Designing an antibody Fv against a Methanomicrobiales metal-binding protein

The target was a metal-binding protein from Methanomicrobiales, or possibly one domain of it.

Target sequence: MHKEELISLHTMLTNVREYLQEQNPDADFTEYDALEITPSQTHRSKIEHKYAIFVLGNAIAKAMREVDNPSAARMADRMHELAERTLKEIEMEG

Starting Fv, numbered sequentially along the heavy (H:) and light (L:) chains: VH: EVQLVQSGAEVKKPGESLKISCKGSGYGVDRQSAAWVRQMPGKGLEWMGMIGRVDFEARYSPSFQGQVTISADKSITTAYLQWSSLKASDTAMYYCARDKPPFRGEYRYWGQGTLVTVSS VL: DIVMTQTPLSSPVTLGQPASISCRSSQSLVDSEGDTYLSWLQQRPGQPPRLLIYKVSYRYSGVPDRFSGSGAGTDFTLKISRVEAEDVGVYYCMQGLQRPITFGGGTKVEIK

In silico complex, binder last:
Amino acid sequence: MHKEELISLHTMLTNVREYLQEQNPDADFTEYDALEITPSQTHRSKIEHKYAIFVLGNAIAKAMREVDNPSAARMADRMHELAERTLKEIEMEG
Amino acid sequence: EVQLVQSGAEVKKPGESLKISCKGSGYGVDRQSAAWVRQMPGKGLEWMGMIGRVDFEARYSPSFQGQVTISADKSITTAYLQWSSLKASDTAMYYCARDKPPFRGEYRYWGQGTLVTVSS
Amino acid sequence: DIVMTQTPLSSPVTLGQPASISCRSSQSLVDSEGDTYLSWLQQRPGQPPRLLIYKVSYRYSGVPDRFSGSGAGTDFTLKISRVEAEDVGVYYCMQGLQRPITFGGGTKVEIK
Repeated sequence: MHKEELISLHTMLTNVREYLQEQNPDADFTEYDALEITPSQTHRSKIEHKYAIFVLGNAIAKAMREVDNPSAARMADRMHELAERTLKEIEMEG
Repeated sequence: EVQLVQSGAEVKKPGESLKISCKGSGYGVDRQSAAWVRQMPGKGLEWMGMIGRVDFEARYSPSFQGQVTISADKSITTAYLQWSSLKASDTAMYYCARDKPPFRGEYRYWGQGTLVTVSS
Repeated sequence: DIVMTQTPLSSPVTLGQPASISCRSSQSLVDSEGDTYLSWLQQRPGQPPRLLIYKVSYRYSGVPDRFSGSGAGTDFTLKISRVEAEDVGVYYCMQGLQRPITFGGGTKVEIK
């Protein structure tokens, strides 16, 4: 996936997050916010945006679980797994 | 906000062992790898090695491989630097530094330093 | 190991005047995606190092805009547009491309 496509996906997920926070004020996006990575930061690397996307996707899926069925829980687990795999790639470089 | 607090200054004799610590607190510290950096008196900075958050494996600069042991507790919130037998040349300031995932090589967080003095 | 060479070793400056610090790496700091892993640290007297600049030119949070970084490939520069008393200390370039992480030898900035 090209960097521009990752940034576009990252942007779309922040829009989903905003919608969900209006619907569920208790939704927790603390882990994502603590990264201090936003879609507008085009200087951030592809792998940095990818990690941010998976952390955000995990939080979105958790927020949906409180409103919806078990498929959101499976999505949250998958996003967490992908975030962990991304961290492994980062630590193995160099 | 992450804070790194290191153990206090040490005065030792050659041949003694030593283990110094760096305790992180704040959100996300358990997801951060930790590095140790030496600064000999009046000298620059030297990266000694790090312990990774993912595999909990220590990785060393070639200059420090076999000279020290880097470890952490199970949560990686406290990192350690150990010598089995100190030398006078180990006299230095030792800093811990952490990188915030997913970044690397951007050491955002630094401990206050631990001065180690080794003299006969 | 990537060798980082920093000049000058000492930079005495008059308050309010600019300072410029050069750093050269023994090999390119650019990865396969085009990102450059060069940072600048400040170490004030008696204090730990502090991140100033990452990815060549991006100021870390809380760093005044009188600090700027530039460069490419193997040649990098840190500039302080108007040196203040609080800027006294030693400045290091640092490469984060590959292990072991390596630093320049440092540049001491001091007031004349």

All structures here were predicted by computer, and all outcomes were calculated from their interfaces rather than measured.

1. The first design changed H:arginine 53 to proline, H:phenylalanine 103 to arginine and L:lysine 55 to glutamine. In CDR-H2, H:Arg53 had contacted Glu84, Leu87 and Glu91 of the target, whose residues carry no prefix. H:Phe103 in CDR-H3 had rested against Ile37, Arg44 and Glu48, and L:Lys55 in CDR-L2 had formed a salt bridge to Glu48 close to Arg44. The result was a better predicted binder and became the working design. H:Arg103 stayed against Ile37 and the like-charged Arg44 while hydrogen bonding to the backbone of Leu35 and Glu36. H:Pro53 touched Glu91, L:Gln55 only grazed the target, and L:Asp35 gained a salt bridge to Lys3. The new polar contacts may have outweighed the lost salt bridges.

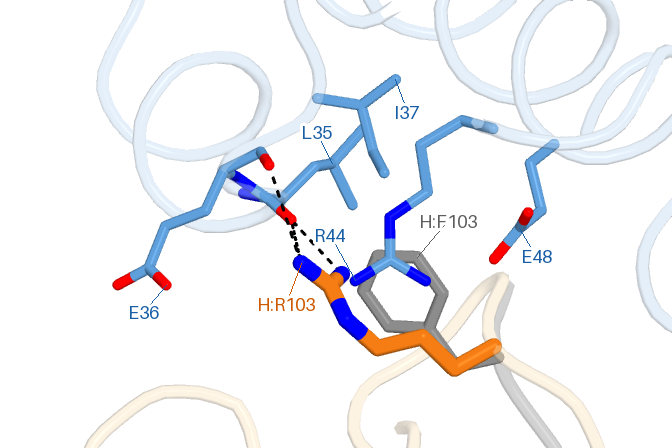
H:phenylalanine 103 to arginine, with the old side chain gray, the new one orange, and target Leu35, Glu36, Ile37, Arg44 and Glu48 blue. Each close-up shows one of several predicted models, with close polar atoms joined by dashes; the text goes by what most predictions agree on, which may be fewer bonds.

2. This design changed L:tyrosine 54 to arginine and L:arginine 99 to glycine. The framework residue L:Tyr54 had lain against His43 and Arg44, hydrogen bonding to both. L:Arg99 in CDR-L3 had bonded to the backbone of Glu91 and Met92 and touched Gly94. The pair was predicted to be strongly deleterious and was dropped. The Fv could not be placed reliably, so its new contacts were unknown. Plausibly, arginine was unwelcome beside the positive Arg44, and glycine had no side chain to hold the target backbone.

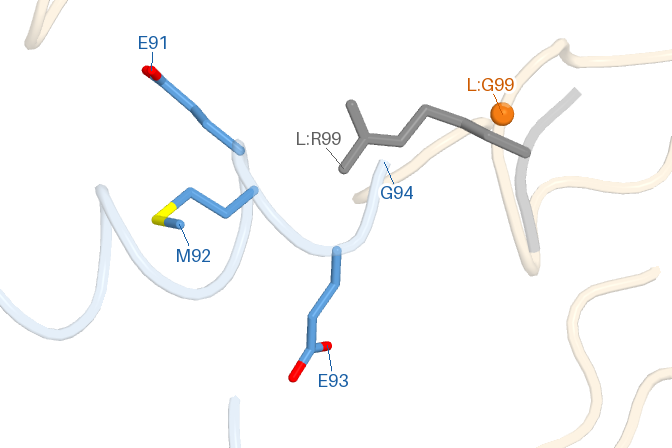
L:arginine 99 to glycine, beside target Glu91, Met92, Glu93 and Gly94.

3. Next came H:valine 54 to lysine and L:glutamine 55 to alanine. H:Val54 in CDR-H2 had nestled against Leu87, Lys88 and Glu91 on the target's C-terminal helix, its backbone hydrogen bonded to Glu91. L:Gln55 had skimmed the His43 to Ser45 loop and Glu48. This was a poorer predicted binder, and the working design stood. H:Lys54 retained the valine's contacts and added a salt bridge to Glu84, but L:Ala55 made no consistent contact and H:Tyr27 lost Thr30. These changes did not clearly explain the decline, though they showed that an extra salt bridge need not improve a design.

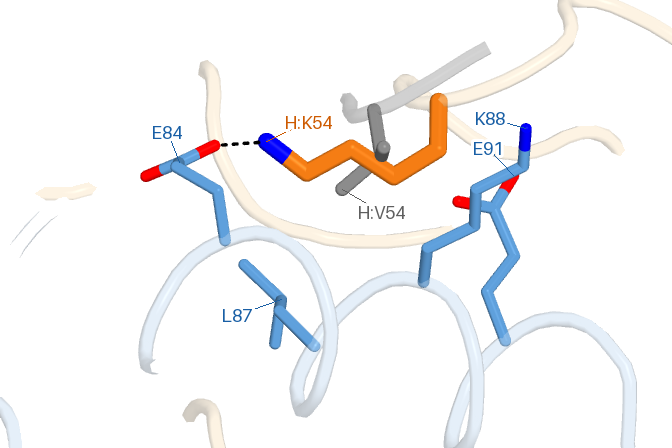
H:valine 54 to lysine, with target Glu84, Leu87, Lys88 and Glu91.

4. The substitutions here were H:arginine 104 to alanine and L:tyrosine 58 to glutamine. H:Arg104 in CDR-H3 had lain along Glu93 and Gly94 at the target's tail, forming a salt bridge to Glu93. L:Tyr58 in CDR-L2 had leaned on His43. A far poorer predicted binder resulted, with no dependable model of the complex, and neither substitution was kept. Losing the charge partner of Glu93 was one possible cause, and losing the ring against His43 another.

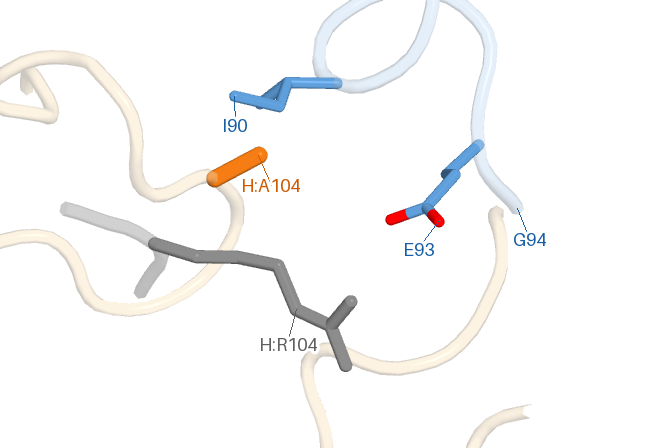
H:arginine 104 to alanine, near target Ile90, Glu93 and Gly94.

5. This design combined H:arginine 31 to glutamine, H:aspartate 55 to histidine and H:arginine 104 to tyrosine. H:Arg31 in CDR-H1 had paired with Glu84 and H:Arg104 with Glu93, whereas H:Asp55 in CDR-H2 had sat near the like-charged Glu91. Predicted to be highly deleterious, the combination was set aside. Its position on the target was uncertain. Removing both arginines from this acidic stretch probably cost more than any relief of repulsion at Glu91 could repay.

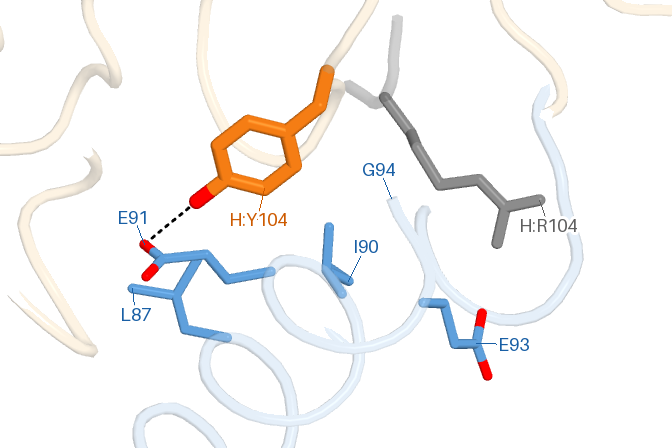
H:arginine 104 to tyrosine, with target Leu87, Ile90, Glu91, Glu93 and Gly94.

6. H:valine 54 to phenylalanine was paired with H:proline 102 to isoleucine. The valine had fitted against Leu87, Lys88 and Glu91, and H:Pro102 in CDR-H3 against Ile37, Glu48 and Tyr51. The design was a much poorer predicted binder and went no further. No trustworthy arrangement emerged, but both replacements were bulkier, so crowding at either site was a reasonable inference.

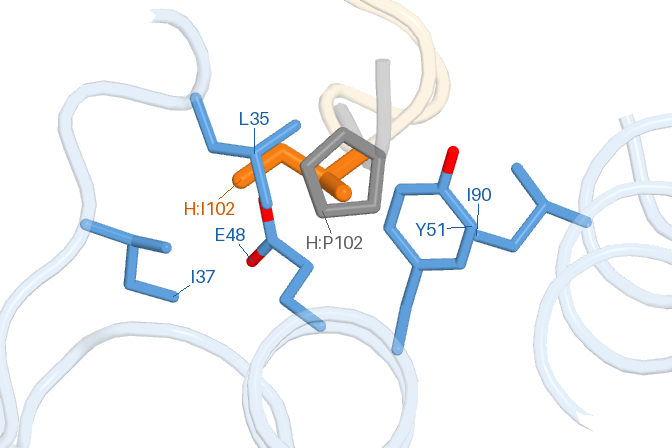
H:proline 102 to isoleucine, among target Leu35, Ile37, Glu48, Tyr51 and Ile90.

7. The next design carried H:arginine 31 to valine, H:arginine 103 to alanine and L:leucine 97 to histidine. H:Arg31 had bridged to Glu84, and H:Arg103 had bonded to the backbone of Leu35 and Glu36 while touching Ile37 and Arg44. L:Leu97 in CDR-L3 had scarcely reached Glu93. Together the substitutions were predicted to be strongly deleterious and were discarded. The complex was too uncertain to read, although neither valine nor alanine could have supplied an arginine's polar contacts.

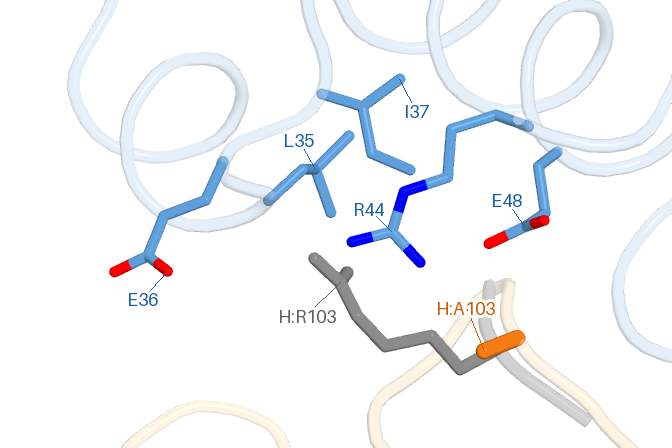
H:arginine 103 to alanine, facing target Leu35, Glu36, Ile37, Arg44 and Glu48.

8. This design changed H:valine 54 to alanine, H:proline 101 to glycine and L:tyrosine 37 to isoleucine. H:Val54 had packed against Leu87, Lys88 and Glu91. H:Pro101 in CDR-H3 had only brushed Leu35 and Leu87, as L:Tyr37 in CDR-L1 had Ser45. The working design stayed, since this was a far poorer predicted binder with no settled placement. Alanine may have left a gap against the helix, and glycine may have loosened a loop that proline had stiffened.

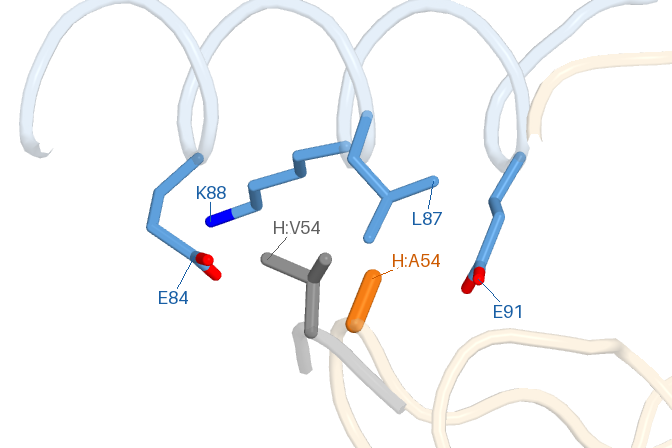
H:valine 54 to alanine, beside target Glu84, Leu87, Lys88 and Glu91.

9. H:aspartate 55 to valine came with H:proline 102 to alanine. The aspartate had faced the negative Glu91, and the proline had touched Ile37, Glu48 and Tyr51. The pair was predicted to be beneficial, and both entered the working design. H:Val55 packed against Lys88, Glu91 and Met92, and its backbone hydrogen bonded to Glu91. H:Ala102 kept Glu48 and Tyr51 but not Ile37, while H:Pro101 settled onto Leu35 and Tyr51 and H:Lys100 onto Glu36. Trading repulsion for packing likely helped, and alanine may have let CDR-H3 seat more closely.

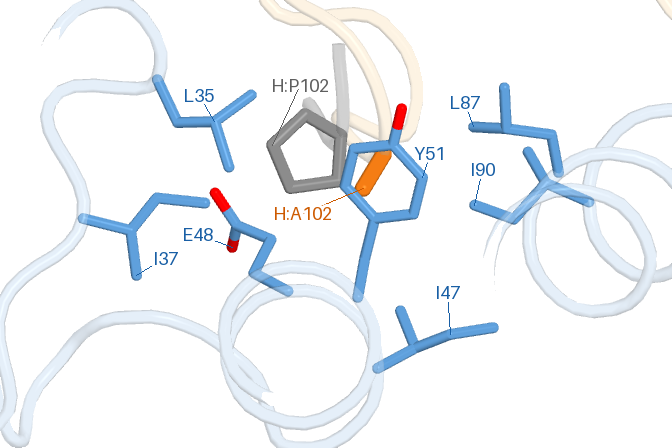
H:proline 102 to alanine, with target residues including Leu35, Ile37, Glu48 and Tyr51.

10. The substitutions were H:arginine 108 to glutamate, L:glutamate 33 to aspartate and L:leucine 38 to phenylalanine. H:Arg108 in CDR-H3 had formed a salt bridge to Glu36. In CDR-L1, L:Glu33 had paired with Lys46, and L:Leu38 had made no lasting target contact. A better predicted binder emerged and became the working design. L:Asp33 kept the bridge to Lys46, L:Phe38 still lacked a regular contact, and H:Glu108 put a like charge near Glu36. H:Arg103 regained packing with Arg44 but lost Ile37 and its bond to Glu36, and H:Lys100 lost a bond to the Ala34 backbone. The contacts did not account for the gain.

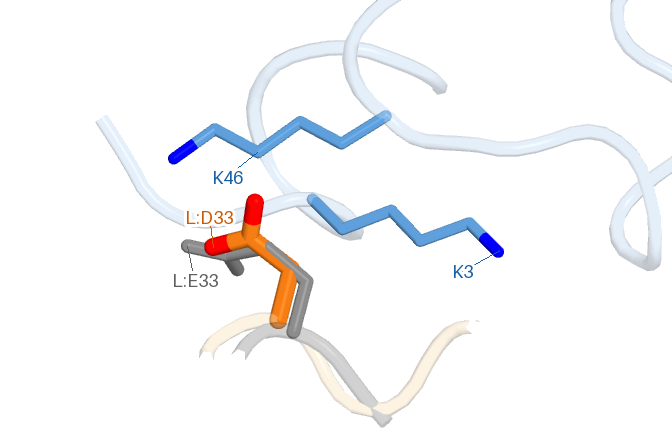
L:glutamate 33 to aspartate, near target Lys3 and Lys46.

11. This design introduced H:valine 54 to tyrosine, H:proline 101 to tyrosine and L:arginine 99 to tryptophan. H:Val54 had rested on Leu87, Lys88 and Glu91, and H:Pro101 on Leu35 and Tyr51. L:Arg99 had by now bonded to the backbone of Ile90, Glu91 and Glu93. The set was predicted to be severely deleterious and was not retained. Without a credible complex the cause stayed open, but the large rings may not have fitted, and tryptophan could hardly have reproduced the arginine's hydrogen bonding.

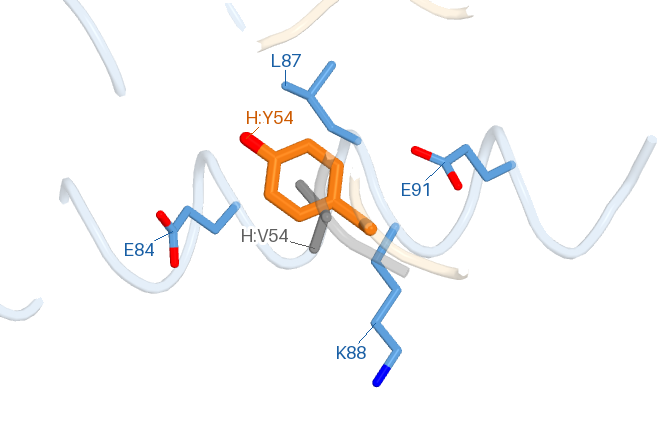
H:valine 54 to tyrosine, alongside target Glu84, Leu87, Lys88 and Glu91.

12. Next were H:valine 55 to aspartate and H:arginine 103 to serine. H:Val55 had lain against Lys88, Glu91 and Met92. H:Arg103 had touched Arg44, bonded to the Leu35 backbone and formed a salt bridge to Glu48. This gave a poorer predicted binder, leaving the working design unchanged. H:Asp55 kept the backbone bond to Glu91 but lost Lys88 and Met92 and restored the like-charge pairing. H:Ser103 offered only a hydrogen bond to Glu48. Renewed repulsion, serine's short reach or both probably outweighed contacts gained nearby, such as H:Arg31 with Leu87.

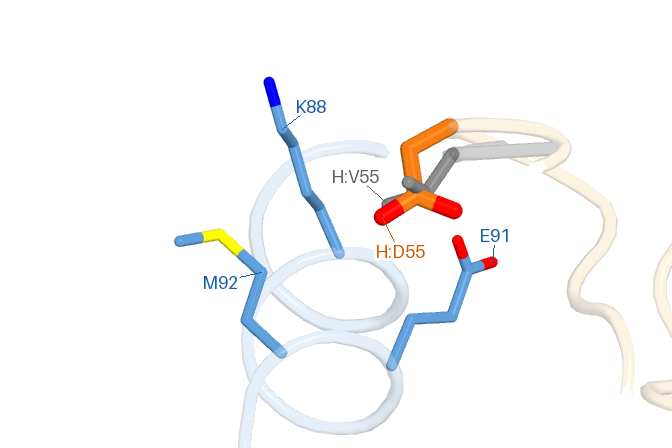
H:valine 55 to aspartate, with target Lys88, Glu91 and Met92.

13. This design changed H:arginine 103 to leucine, L:aspartate 35 to glutamate and L:tyrosine 54 to arginine. H:Arg103 had engaged Leu35, Arg44 and Glu48. L:Asp35 in CDR-L1 had contacted Lys3, Ser45 and the Lys46 backbone, and L:Tyr54 had covered His43 and Arg44. It was a much poorer predicted binder and was abandoned. H:Leu103 merely touched Glu48, L:Glu35 lost the bond to Lys46, and L:Arg54 paired with Glu48 but left His43 and put its charge near Arg44. The salt bridges from H:Glu106 to Arg44 and L:Asp33 to Lys46 also vanished, suggesting that the polar network around this target loop had been disturbed.

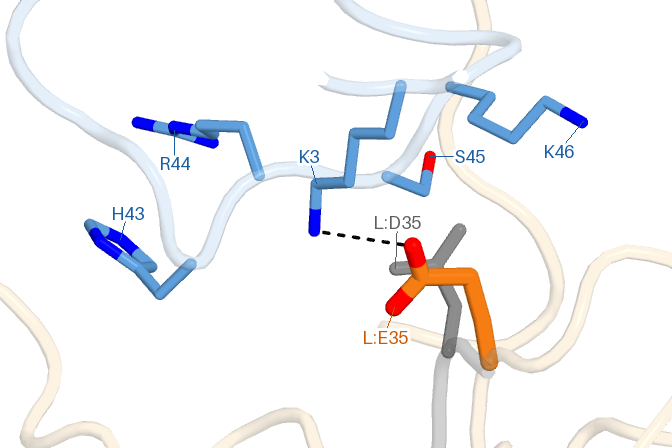
L:aspartate 35 to glutamate, beside target Lys3, His43, Arg44, Ser45 and Lys46.

14. H:proline 101 to asparagine was combined with H:arginine 104 to tyrosine. The proline had sat on Leu35 and Tyr51, and the arginine had paired with Glu93. These substitutions were predicted to be highly deleterious and were not carried forward. The binding geometry was unresolved. As with earlier replacements at these positions, the loss of proline's rigidity or arginine's charge may have been responsible.

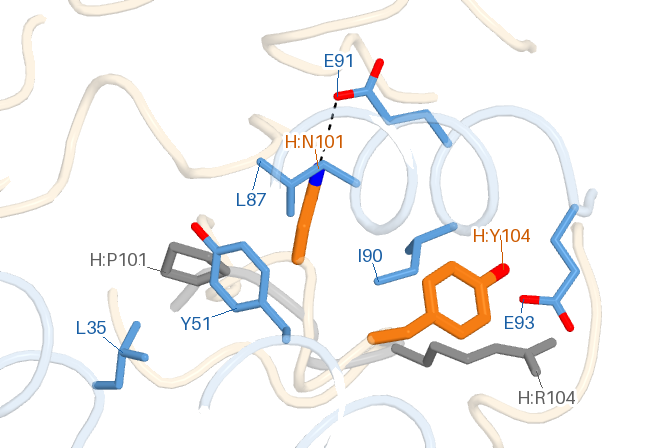
H:proline 101 to asparagine and H:arginine 104 to tyrosine, with target residues including Leu35, Tyr51 and Glu93.

15. This design changed H:serine 33 to histidine, H:methionine 50 to tyrosine and L:arginine 99 to asparagine. H:Ser33 in CDR-H1 had just grazed Glu91, and H:Met50 in CDR-H2 had lacked a stable target contact. L:Arg99 had held the backbone of Ile90, Glu91 and Glu93. The outcome was a poorer predicted binder, so the working design remained. H:Tyr50 touched Glu91 and bonded to its backbone, H:His33 made no persistent contact, and L:Asn99 reached only Gly94. The tyrosine's new bond apparently did not make up for those lost with the arginine.

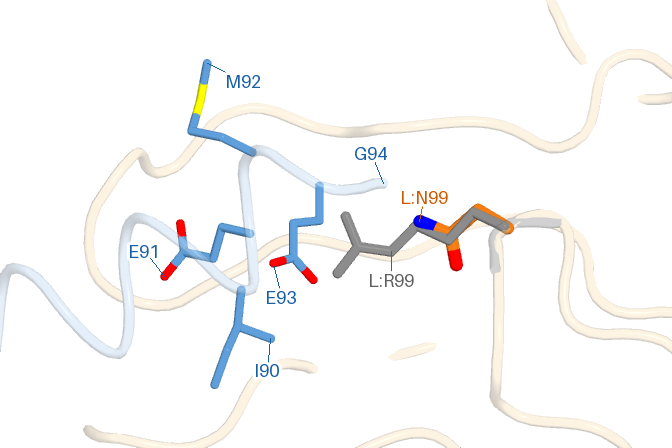
L:arginine 99 to asparagine, along target Ile90 through Gly94.

The best overall was design 10, a far better predicted binder than the start, although its modelled interface was only moderately certain. It carried H:Pro53, H:Arg103 and L:Gln55 from design 1, H:Val55 and H:Ala102 from design 9, and its own H:Glu108, L:Asp33 and L:Phe38.

Final sequence: VH: EVQLVQSGAEVKKPGESLKISCKGSGYGVDRQSAAWVRQMPGKGLEWMGMIGPVVFEARYSPSFQGQVTISADKSITTAYLQWSSLKASDTAMYYCARDKPARRGEYEYWGQGTLVTVSS VL: DIVMTQTPLSSPVTLGQPASISCRSSQSLVDSDGDTYFSWLQQRPGQPPRLLIYQVSYRYSGVPDRFSGSGAGTDFTLKISRVEAEDVGVYYCMQGLQRPITFGGGTKVEIK

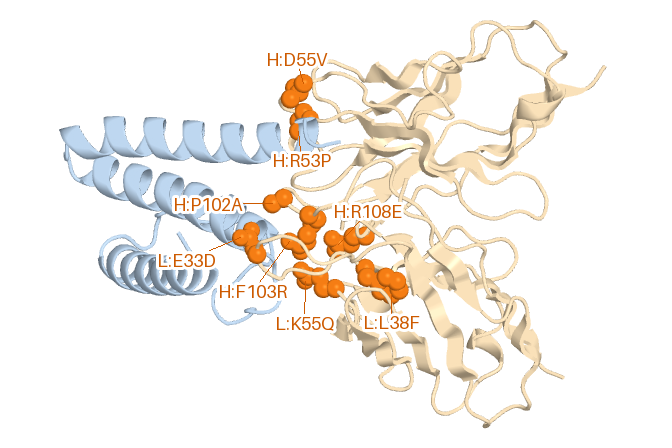
The whole final complex, with the target pale blue, the binder pale orange and the side chains that differ from the start as orange spheres.

Because substitutions always came in groups, preferences at single positions remained inferences. Along the target's acidic C-terminal helix and tail, the predictions favored compact nonpolar side chains, H:Val54 and H:Val55, against the stretch from Leu87 to Met92. Around them they favored arginines: H:Arg31 for Glu84, H:Arg104 for Glu93 and L:Arg99 for the backbone at the helix end. In the middle of the site, they favored a rigid H:Pro101 and a small H:Ala102 against Tyr51, with a long, positive H:Arg103 reaching Glu48 and the Leu35 backbone.

On the target's basic side, the predictions favored aromatic L:Tyr54 and L:Tyr58 and neutral, polar L:Gln55 at His43, with short acidic L:Asp33 and L:Asp35 for Lys46 and Lys3. Never varied, but also part of the modelled interface, were H:Tyr27 against Thr30, Glu31 and Ala34, H:Lys100 with Glu36, and H:Glu106 with Arg44. The predictions disfavored designs that removed the interface arginines named above, enlarged or shrank H:Val54, replaced H:Pro101, or put a bulky residue at H:102, an acid at H:55 or an arginine at L:54.